Nanobody design against a YCII-related domain-containing protein

The target was a YCII-related domain-containing protein from Actinomycetota.

Target sequence: MKYAMLIYGDDSQWVDLPGEEKVKLRAEEMPRWVALFEELQKADPDVSGHELDGRTTAKVVRVRDGERIVTDGPFAETKEVVGGVFLADLPDLDEAIRLASQIPVAEMGSIEIRPVVQ

Starting nanobody, numbered sequentially: QVQLQESGGGLVQPGGSLRLSCAASGSITSKYDFGWYRQAPGKQRELVAAISSRGYTYYADSVKGRFTISRDNAKNTVYLQMNSLKPEDTAVYYCTAFRFFQARVYWGQGTQVTVSS

The predicted pose of the binder on its target:
């Protein structure tokens, strides 16, 4: 079954760190990310993932009574914001949970797992 | 498909220098992060150096001050300058490319570096 893994983090972890500190943290985490990606590619050779830009680049679009309304920022005010997504075809939800728990962000943020309607 | 090809390995005496190159092709862009890993016989591979898409660098403590990673985006190539080489640096060196949250990592085939008298 295909699952979406929505990766939520707070600003201090991914968005607002100084560039030099962010590079150091990413480099220290790099072996963990590499190992996870190898497992995901083995489970689903067509696995995809995308990093989203920071919350300040977000736009929300609504149409009300035929009028387009555009506002800045994510539509939900939360400390954690979506920063990335993985799409993987995995055997079951238990495997999806196991792999999601290996995402480094899961230690300070949250991973929301949702089956993709097929 | 992304392809990574390492070159520049060889045999060198202790205290010597080598420059490794990693040529990237396919869809690898200036937005990718690159790393150099090494693996000695019977050991797990280890991250030696990394360079982000923005040019920030990382070095393992064992090579800090001796190795320098750099990138030339015009040539789509990443380099590892290795100075003051020691027998402990003997390994197969692998170039890797990835973007965080891409769920994908790419590896080269490796280049042998041997430091021996």
């Amino acid at each position: 079954m295909k699952y979406a893994m929505l990766i939520y983090g707070d600003d201090s972890q991914w968005v607002d760190l100084p560039g030099e500190e962010k590079v150091k943290l990413r480099a220290e985490e790099m072996p963990r990310w590499v190992a996870l990606f190898e497992e995901l590619q083995k489970a689903d050779p067509d696995v995809s993932g995308h990093e989203l830009d920071g919350r300040t680049t977000a736009k929300v679009v609504r149409v009300r009574d035929g009028e387009r309304i555009v506002t800045d920022g994510p539509f939900a005010e939360t400390k954690e914001v979506v920063g990335g997504v993985f799409l993987a075809d995995l055997p079951d939800l238990d495997e999806a949970i196991r792999l999601a728990s290996q995402i480094p962000v899961a230690e300070m943020g949250s991973i929301e797992i949702r089956p993709v309607v097929q | 498909q992304v392809q990574l090809q390492e070159s520049g390995g060889g045999l060198v005496q202790p205290g010597g220098s080598l420059r490794l190159s990693c040529a990237a092709s396919g869809s690898i862009t200036s937005k990718y992060d690159f790393g150099w890993y090494r693996q000695a016989p019977g050991k797990q591979r280890e991250l030696v150096a990394a360079i982000s898409s923005r040019g920030y660098t990382y070095y393992a403590d064992s090579v800090k001050g001796r190795f320098t990673i750099s990138r030339d985006n015009a040539k789509n190539t990443v380099y590892l300058q290795m100075n003051s080489l020691k027998p402990e640096d003997t390994a197969v060196y692998y170039c890797t490319a990835f973007r965080f949250f891409q769920a994908r990592v790419y590896w080269g085939q490796g280049t042998q570096v041997t430091v021996s008298s």

All structures and binding outcomes here were computed predictions, with nothing measured in an assay.

The first design changed binder arginine 99 to phenylalanine and arginine 104 to leucine, which was predicted to make it far less sticky toward the target. In CDR3, Arg99 had only grazed target Phe37, whereas Arg104 had hydrogen-bonded to the target backbone at Pro45 and Val47. Leucine's side chain cannot make those bonds, a plausible cause, although the variant could not be placed reliably. The starting sequence remained the template.

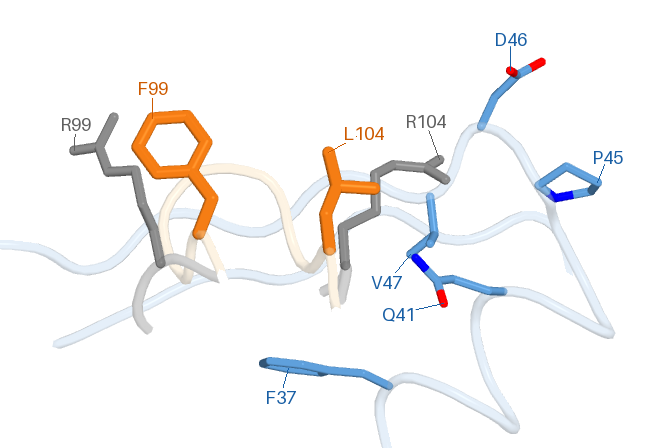
Arginine 104 to leucine and arginine 99 to phenylalanine near target Phe37, Pro45 and Val47, with old side chains gray, new ones orange and target residues blue. Here and below, any dashes link polar atoms that lie close in one sampled model; the discussion ignores those that don't recur across predictions.

With phenylalanine 98 changed to serine and valine 105 to glutamine, predicted affinity fell sharply. The original residues had covered target Met30, Val34 and Phe37. No dependable pose emerged, but polar replacements probably suited this greasy helix face poorly.

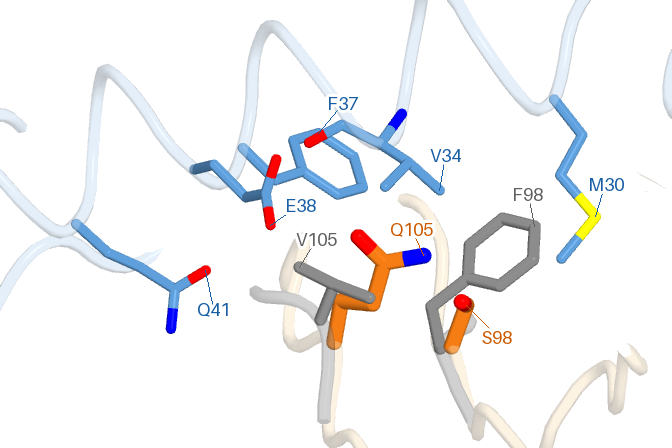
Valine 105 to glutamine and phenylalanine 98 to serine, overlaid on the earlier pose beside target Met30, Val34 and Phe37.

Carrying glycine 35 to asparagine and tyrosine 56 to threonine, the binder was expected to bind worse than the template. Asn35 in CDR1 pressed on target Met30, which glycine had hardly reached. Thr56 in CDR2 kept target Val23 but lost Gly19 and Glu20. Either change could have been responsible.

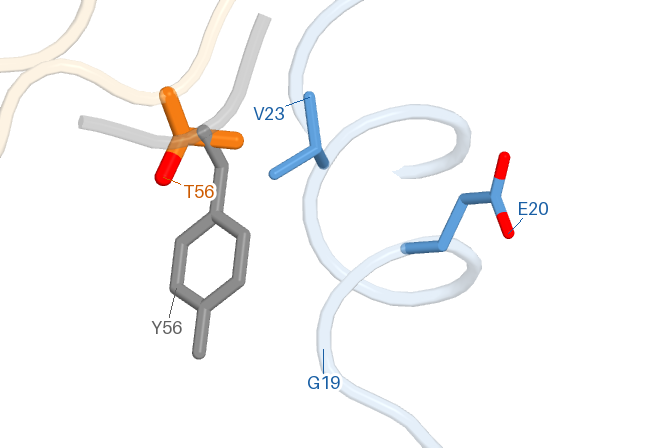
Tyrosine 56 to threonine beside target Gly19, Glu20 and Val23.

Changing glycine 35 to threonine and arginine 104 to tyrosine made the modelled binder less sticky. Thr35 also met target Met30. Tyr104 kept the hydrogen bond to target Pro45 but merely rested against Val47, suggesting that arginine's multiple donors served this loop better.

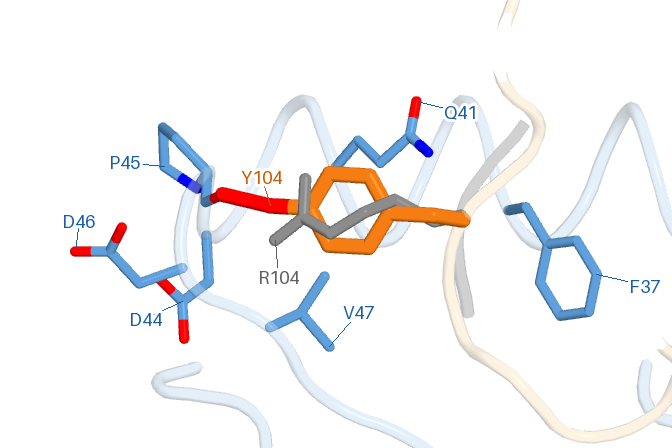
Arginine 104 to tyrosine near target Gln41, Pro45 and Val47.

The design with tyrosine 56 to isoleucine and alanine 103 to leucine had much lower predicted affinity. Ile56 held only target Val23. Leu103 reached more of the target, including Phe37 and Leu40, but binder Arg104 and Val105 lost contacts with target Gln41. The added bulk may have displaced its neighbours.

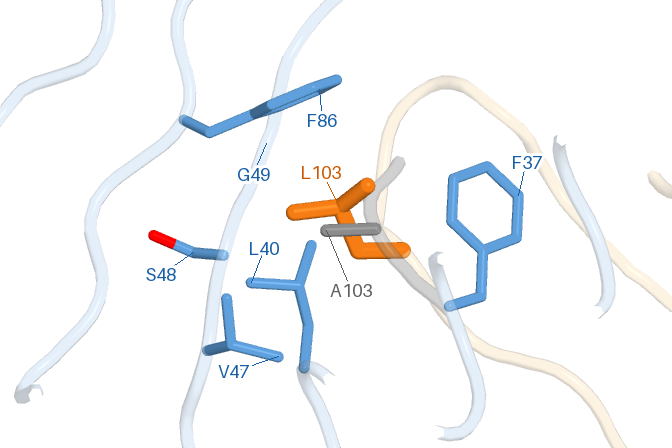
Alanine 103 to leucine among target Phe37, Leu40, Val47 and Phe86.

With arginine 54 changed to isoleucine and tyrosine 58 to lysine, the binder was predicted to bind better than the template. Arg54 had lacked a stable partner, while Ile54 settled on target Val23. Tyr58 had leaned on target Ala27, while Lys58 formed a salt bridge with Glu28. Both CDR2 changes plausibly matched the chemistry of that helix, and this became the template.

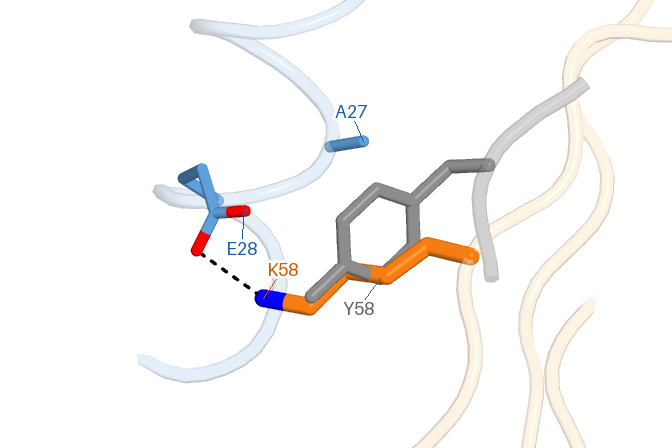
Tyrosine 58 to lysine beside target Ala27 and Glu28.

Changing tyrosine 56 to lysine and phenylalanine 101 to asparagine rendered the binder less sticky in the prediction. Lys56 gained a salt bridge with target Glu20. Asn101 kept the backbone hydrogen bond to target His50 but gave up Ile7 and Trp33, a hydrophobic loss that probably outweighed the new charge pair.

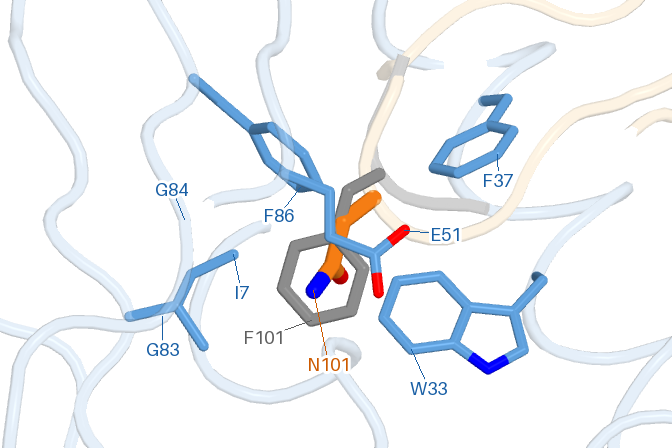
Phenylalanine 101 to asparagine near target Ile7, Trp33 and Glu51.

For phenylalanine 101 to tyrosine with alanine 103 to asparagine, computed affinity dropped steeply. Both added polar groups where the template had touched hydrophobic target residues, Ile7 and Trp33 for the first and Val47 and Phe86 for the second. Burying them may have been costly, but there was no trustworthy pose to check.

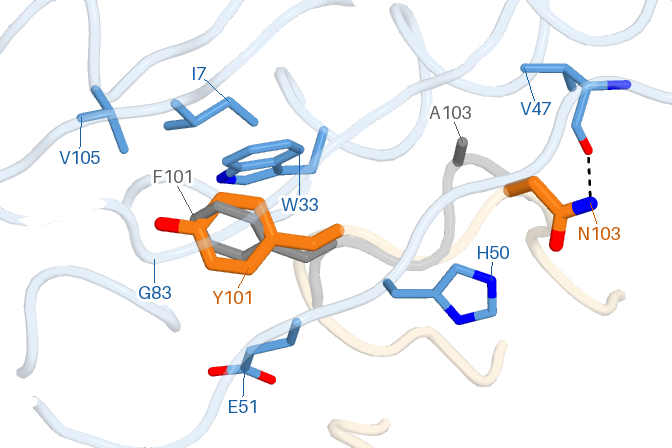
Phenylalanine 101 to tyrosine and alanine 103 to asparagine near target Ile7, Trp33 and Val47.

Carrying phenylalanine 98 to leucine and phenylalanine 100 to arginine, the design surpassed the template in predicted binding. Leu98 retained target Met30, Val34 and Phe37 and added Trp33. Arg100 still lay against target Trp33 and gained a salt bridge with Glu51, despite the like charge of nearby Arg26. Better fit, charge pairing or both could have helped, and both changes were carried forward.

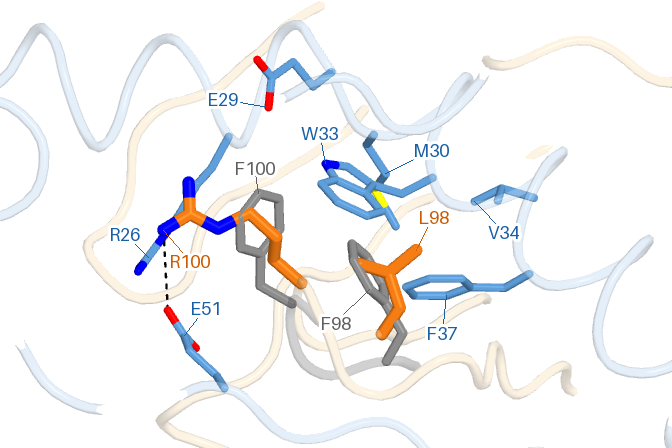
Phenylalanine 100 to arginine and phenylalanine 98 to leucine near target Arg26, Trp33 and Glu51.

Returning leucine 98 to phenylalanine while changing phenylalanine 101 to valine left the modelled binder far less sticky. Phe98 lost target Trp33, and the shorter Val101 no longer reached target Ile7 or Val105. Together they seemingly loosened the hydrophobic centre of the interface.

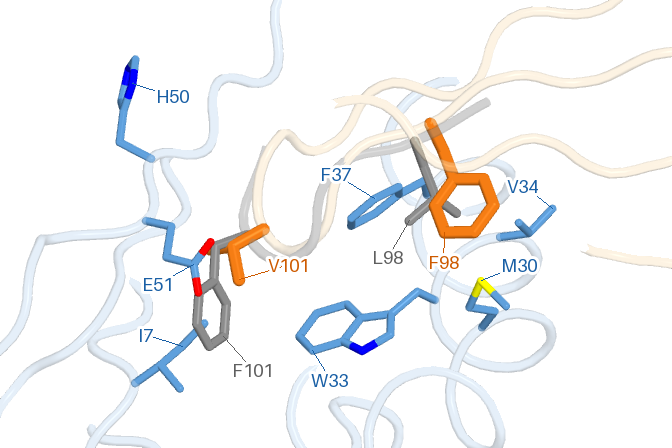
Phenylalanine 101 to valine and leucine 98 to phenylalanine near target Ile7, Met30 and Trp33.

When serine 52 to asparagine accompanied phenylalanine 101 to valine, predicted affinity decreased. Binder position 52 only skimmed the target either way, while Val101 lost target Ile7, Trp33, Phe86 and Val105. The missing ring was therefore the likelier cause.

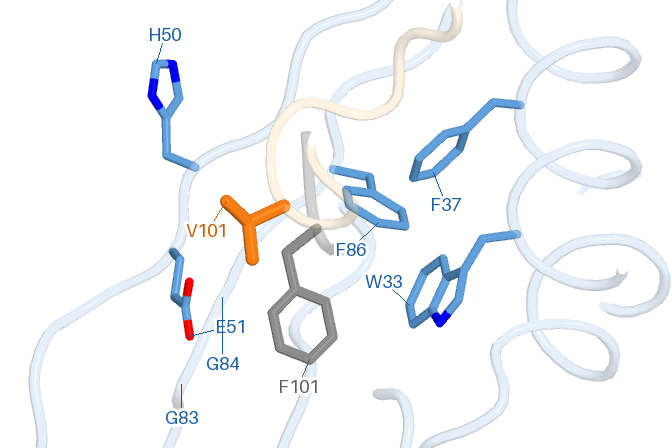
Phenylalanine 101 to valine near target Trp33, His50 and Glu51.

With alanine 103 changed to phenylalanine and valine 105 to glutamine, the binder was expected to bind far worse than the template. Phe103 reached target Ile7 and Trp33, while binder Phe101 lost target Phe86, hinting that the rings competed for space. Hydrogen bonds from binder positions 104 and 105 to target Pro45 and Gln41 also disappeared.

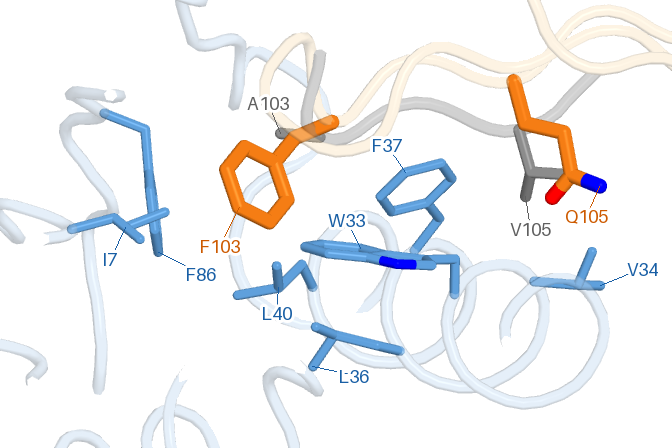
Alanine 103 to phenylalanine and valine 105 to glutamine among target Ile7, Trp33, Phe37 and Phe86.

Changing tyrosine 56 to glycine and glutamine 102 to glycine was predicted to make the binder stickier. Gly56 gave up tyrosine's packing against target Glu20 and Val23, and position 102 made only glancing contact before and after. Elsewhere, binder Asp33 gained target Met30, and binder Ser52 and Ile54 gained target Arg26. The glycines' own contacts did not explain the result, but removing bulk may have let the loops settle closer. This became the template.

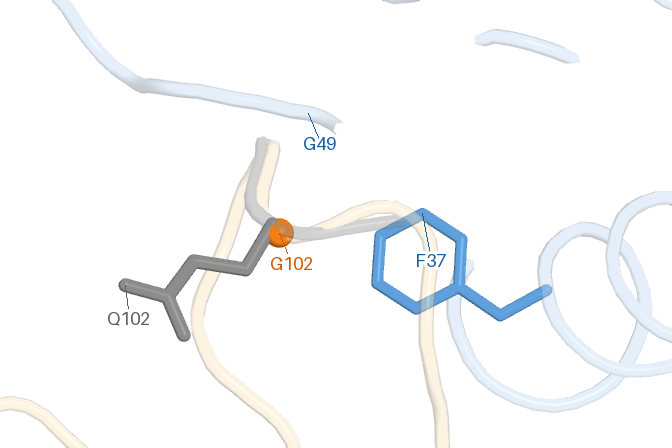
Glutamine 102 to glycine near target Phe37 and Gly49.

The design with leucine 98 to valine and valine 105 to leucine had lower computed affinity. Val98 lost target Trp33, Leu105 lost target Phe37, and binder Trp107 let go of target Glu38. Since both changes preserved hydrophobicity, shape was probably the issue.

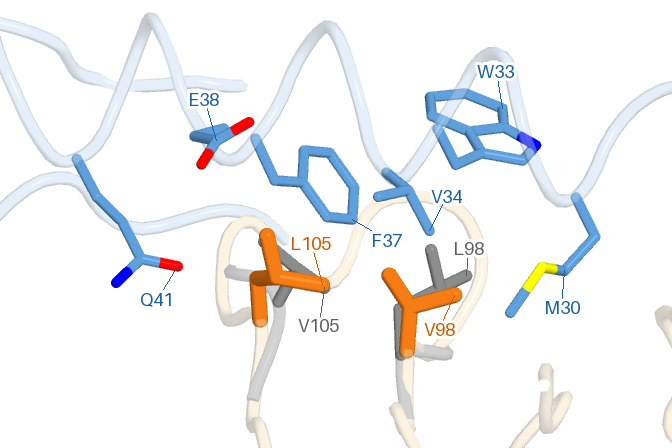
Leucine 98 to valine and valine 105 to leucine along target Trp33, Phe37 and Glu38.

Carrying glycine 55 to valine and phenylalanine 101 to tyrosine, the binder fell short of the template in predicted binding. Val55 reached target Arg26, which binder Ser52 and Ser53 lost. Tyr101 kept most of the ring's contacts but exchanged target Phe86 for Gly83 and Gly84. Crowding in CDR2 or the added hydroxyl could have been to blame.

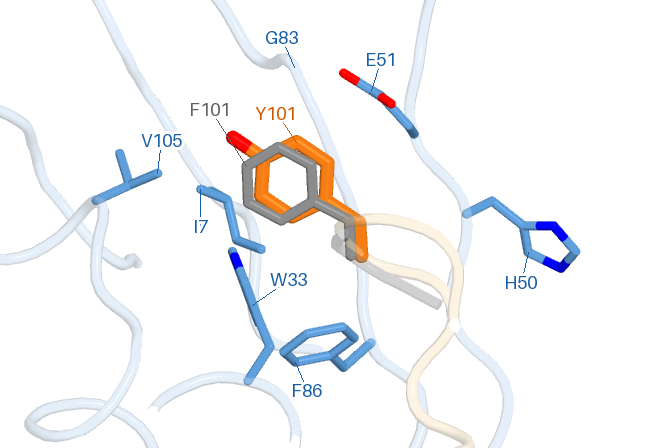
Phenylalanine 101 to tyrosine among target Ile7, Trp33, Gly83 and Phe86.

Changing serine 53 to lysine and glycine 55 to tyrosine rendered the modelled binder less sticky. Unlike glycine, Tyr55 spread over target Trp14, Lys22, Val23 and Arg26. However, Lys53 lost serine's hydrogen bond to that arginine, and binder Asp33 and Ala50 lost target Met30. The new packing apparently did not compensate.

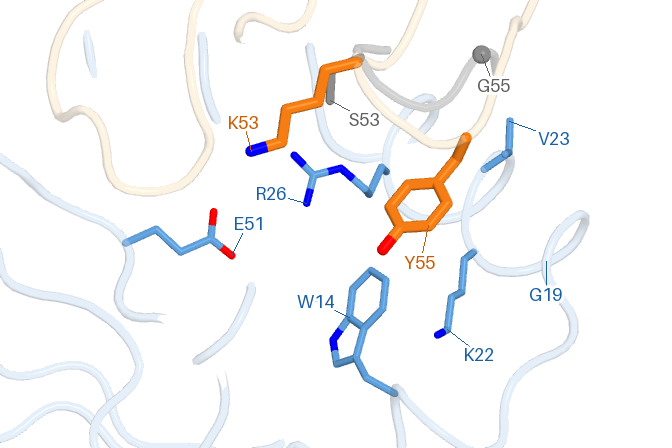
Glycine 55 to tyrosine and serine 53 to lysine near target Trp14, Lys22, Val23 and Arg26.

The best design overall carried Ile54, Gly56, Lys58, Leu98, Arg100 and Gly102. It was predicted to bind far better than the start, with a confidently modelled interface.

Final sequence: QVQLQESGGGLVQPGGSLRLSCAASGSITSKYDFGWYRQAPGKQRELVAAISSIGGTKYADSVKGRFTISRDNAKNTVYLQMNSLKPEDTAVYYCTALRRFGARVYWGQGTQVTVSS

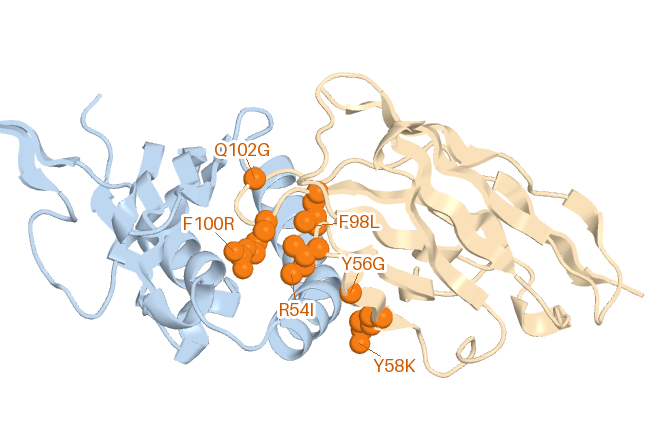
The final complex, with the target pale blue, the binder pale orange and side chains that differ from the start as orange spheres.

Because changes came in pairs, preferences at single positions remained inferences. The predictions favored a closely fitted hydrophobic CDR3, with binder Leu98 and Val105 on the target helix around Val34 and Phe37, Phe101 against target Ile7, Trp33 and Phe86, and a small Ala103 alongside. Around that centre they favored positive side chains, pairing binder Lys58, Arg100 and Arg104 with target Glu28, Glu51 and the Pro45 to Val47 backbone, respectively, although Lys58 ended in simple packing contact. Framework Arg45 and Trp107, never varied, held target Glu38. In CDR2, the favored arrangement was hydrophobic Ile54 on target Val23, flanked by small residues near target Arg26.

The predictions argued against replacing binder Phe101 or Arg104, putting polar residues at 98 or 105, and enlarging 35, 55 or 103, even where a bigger side chain touched more of the target.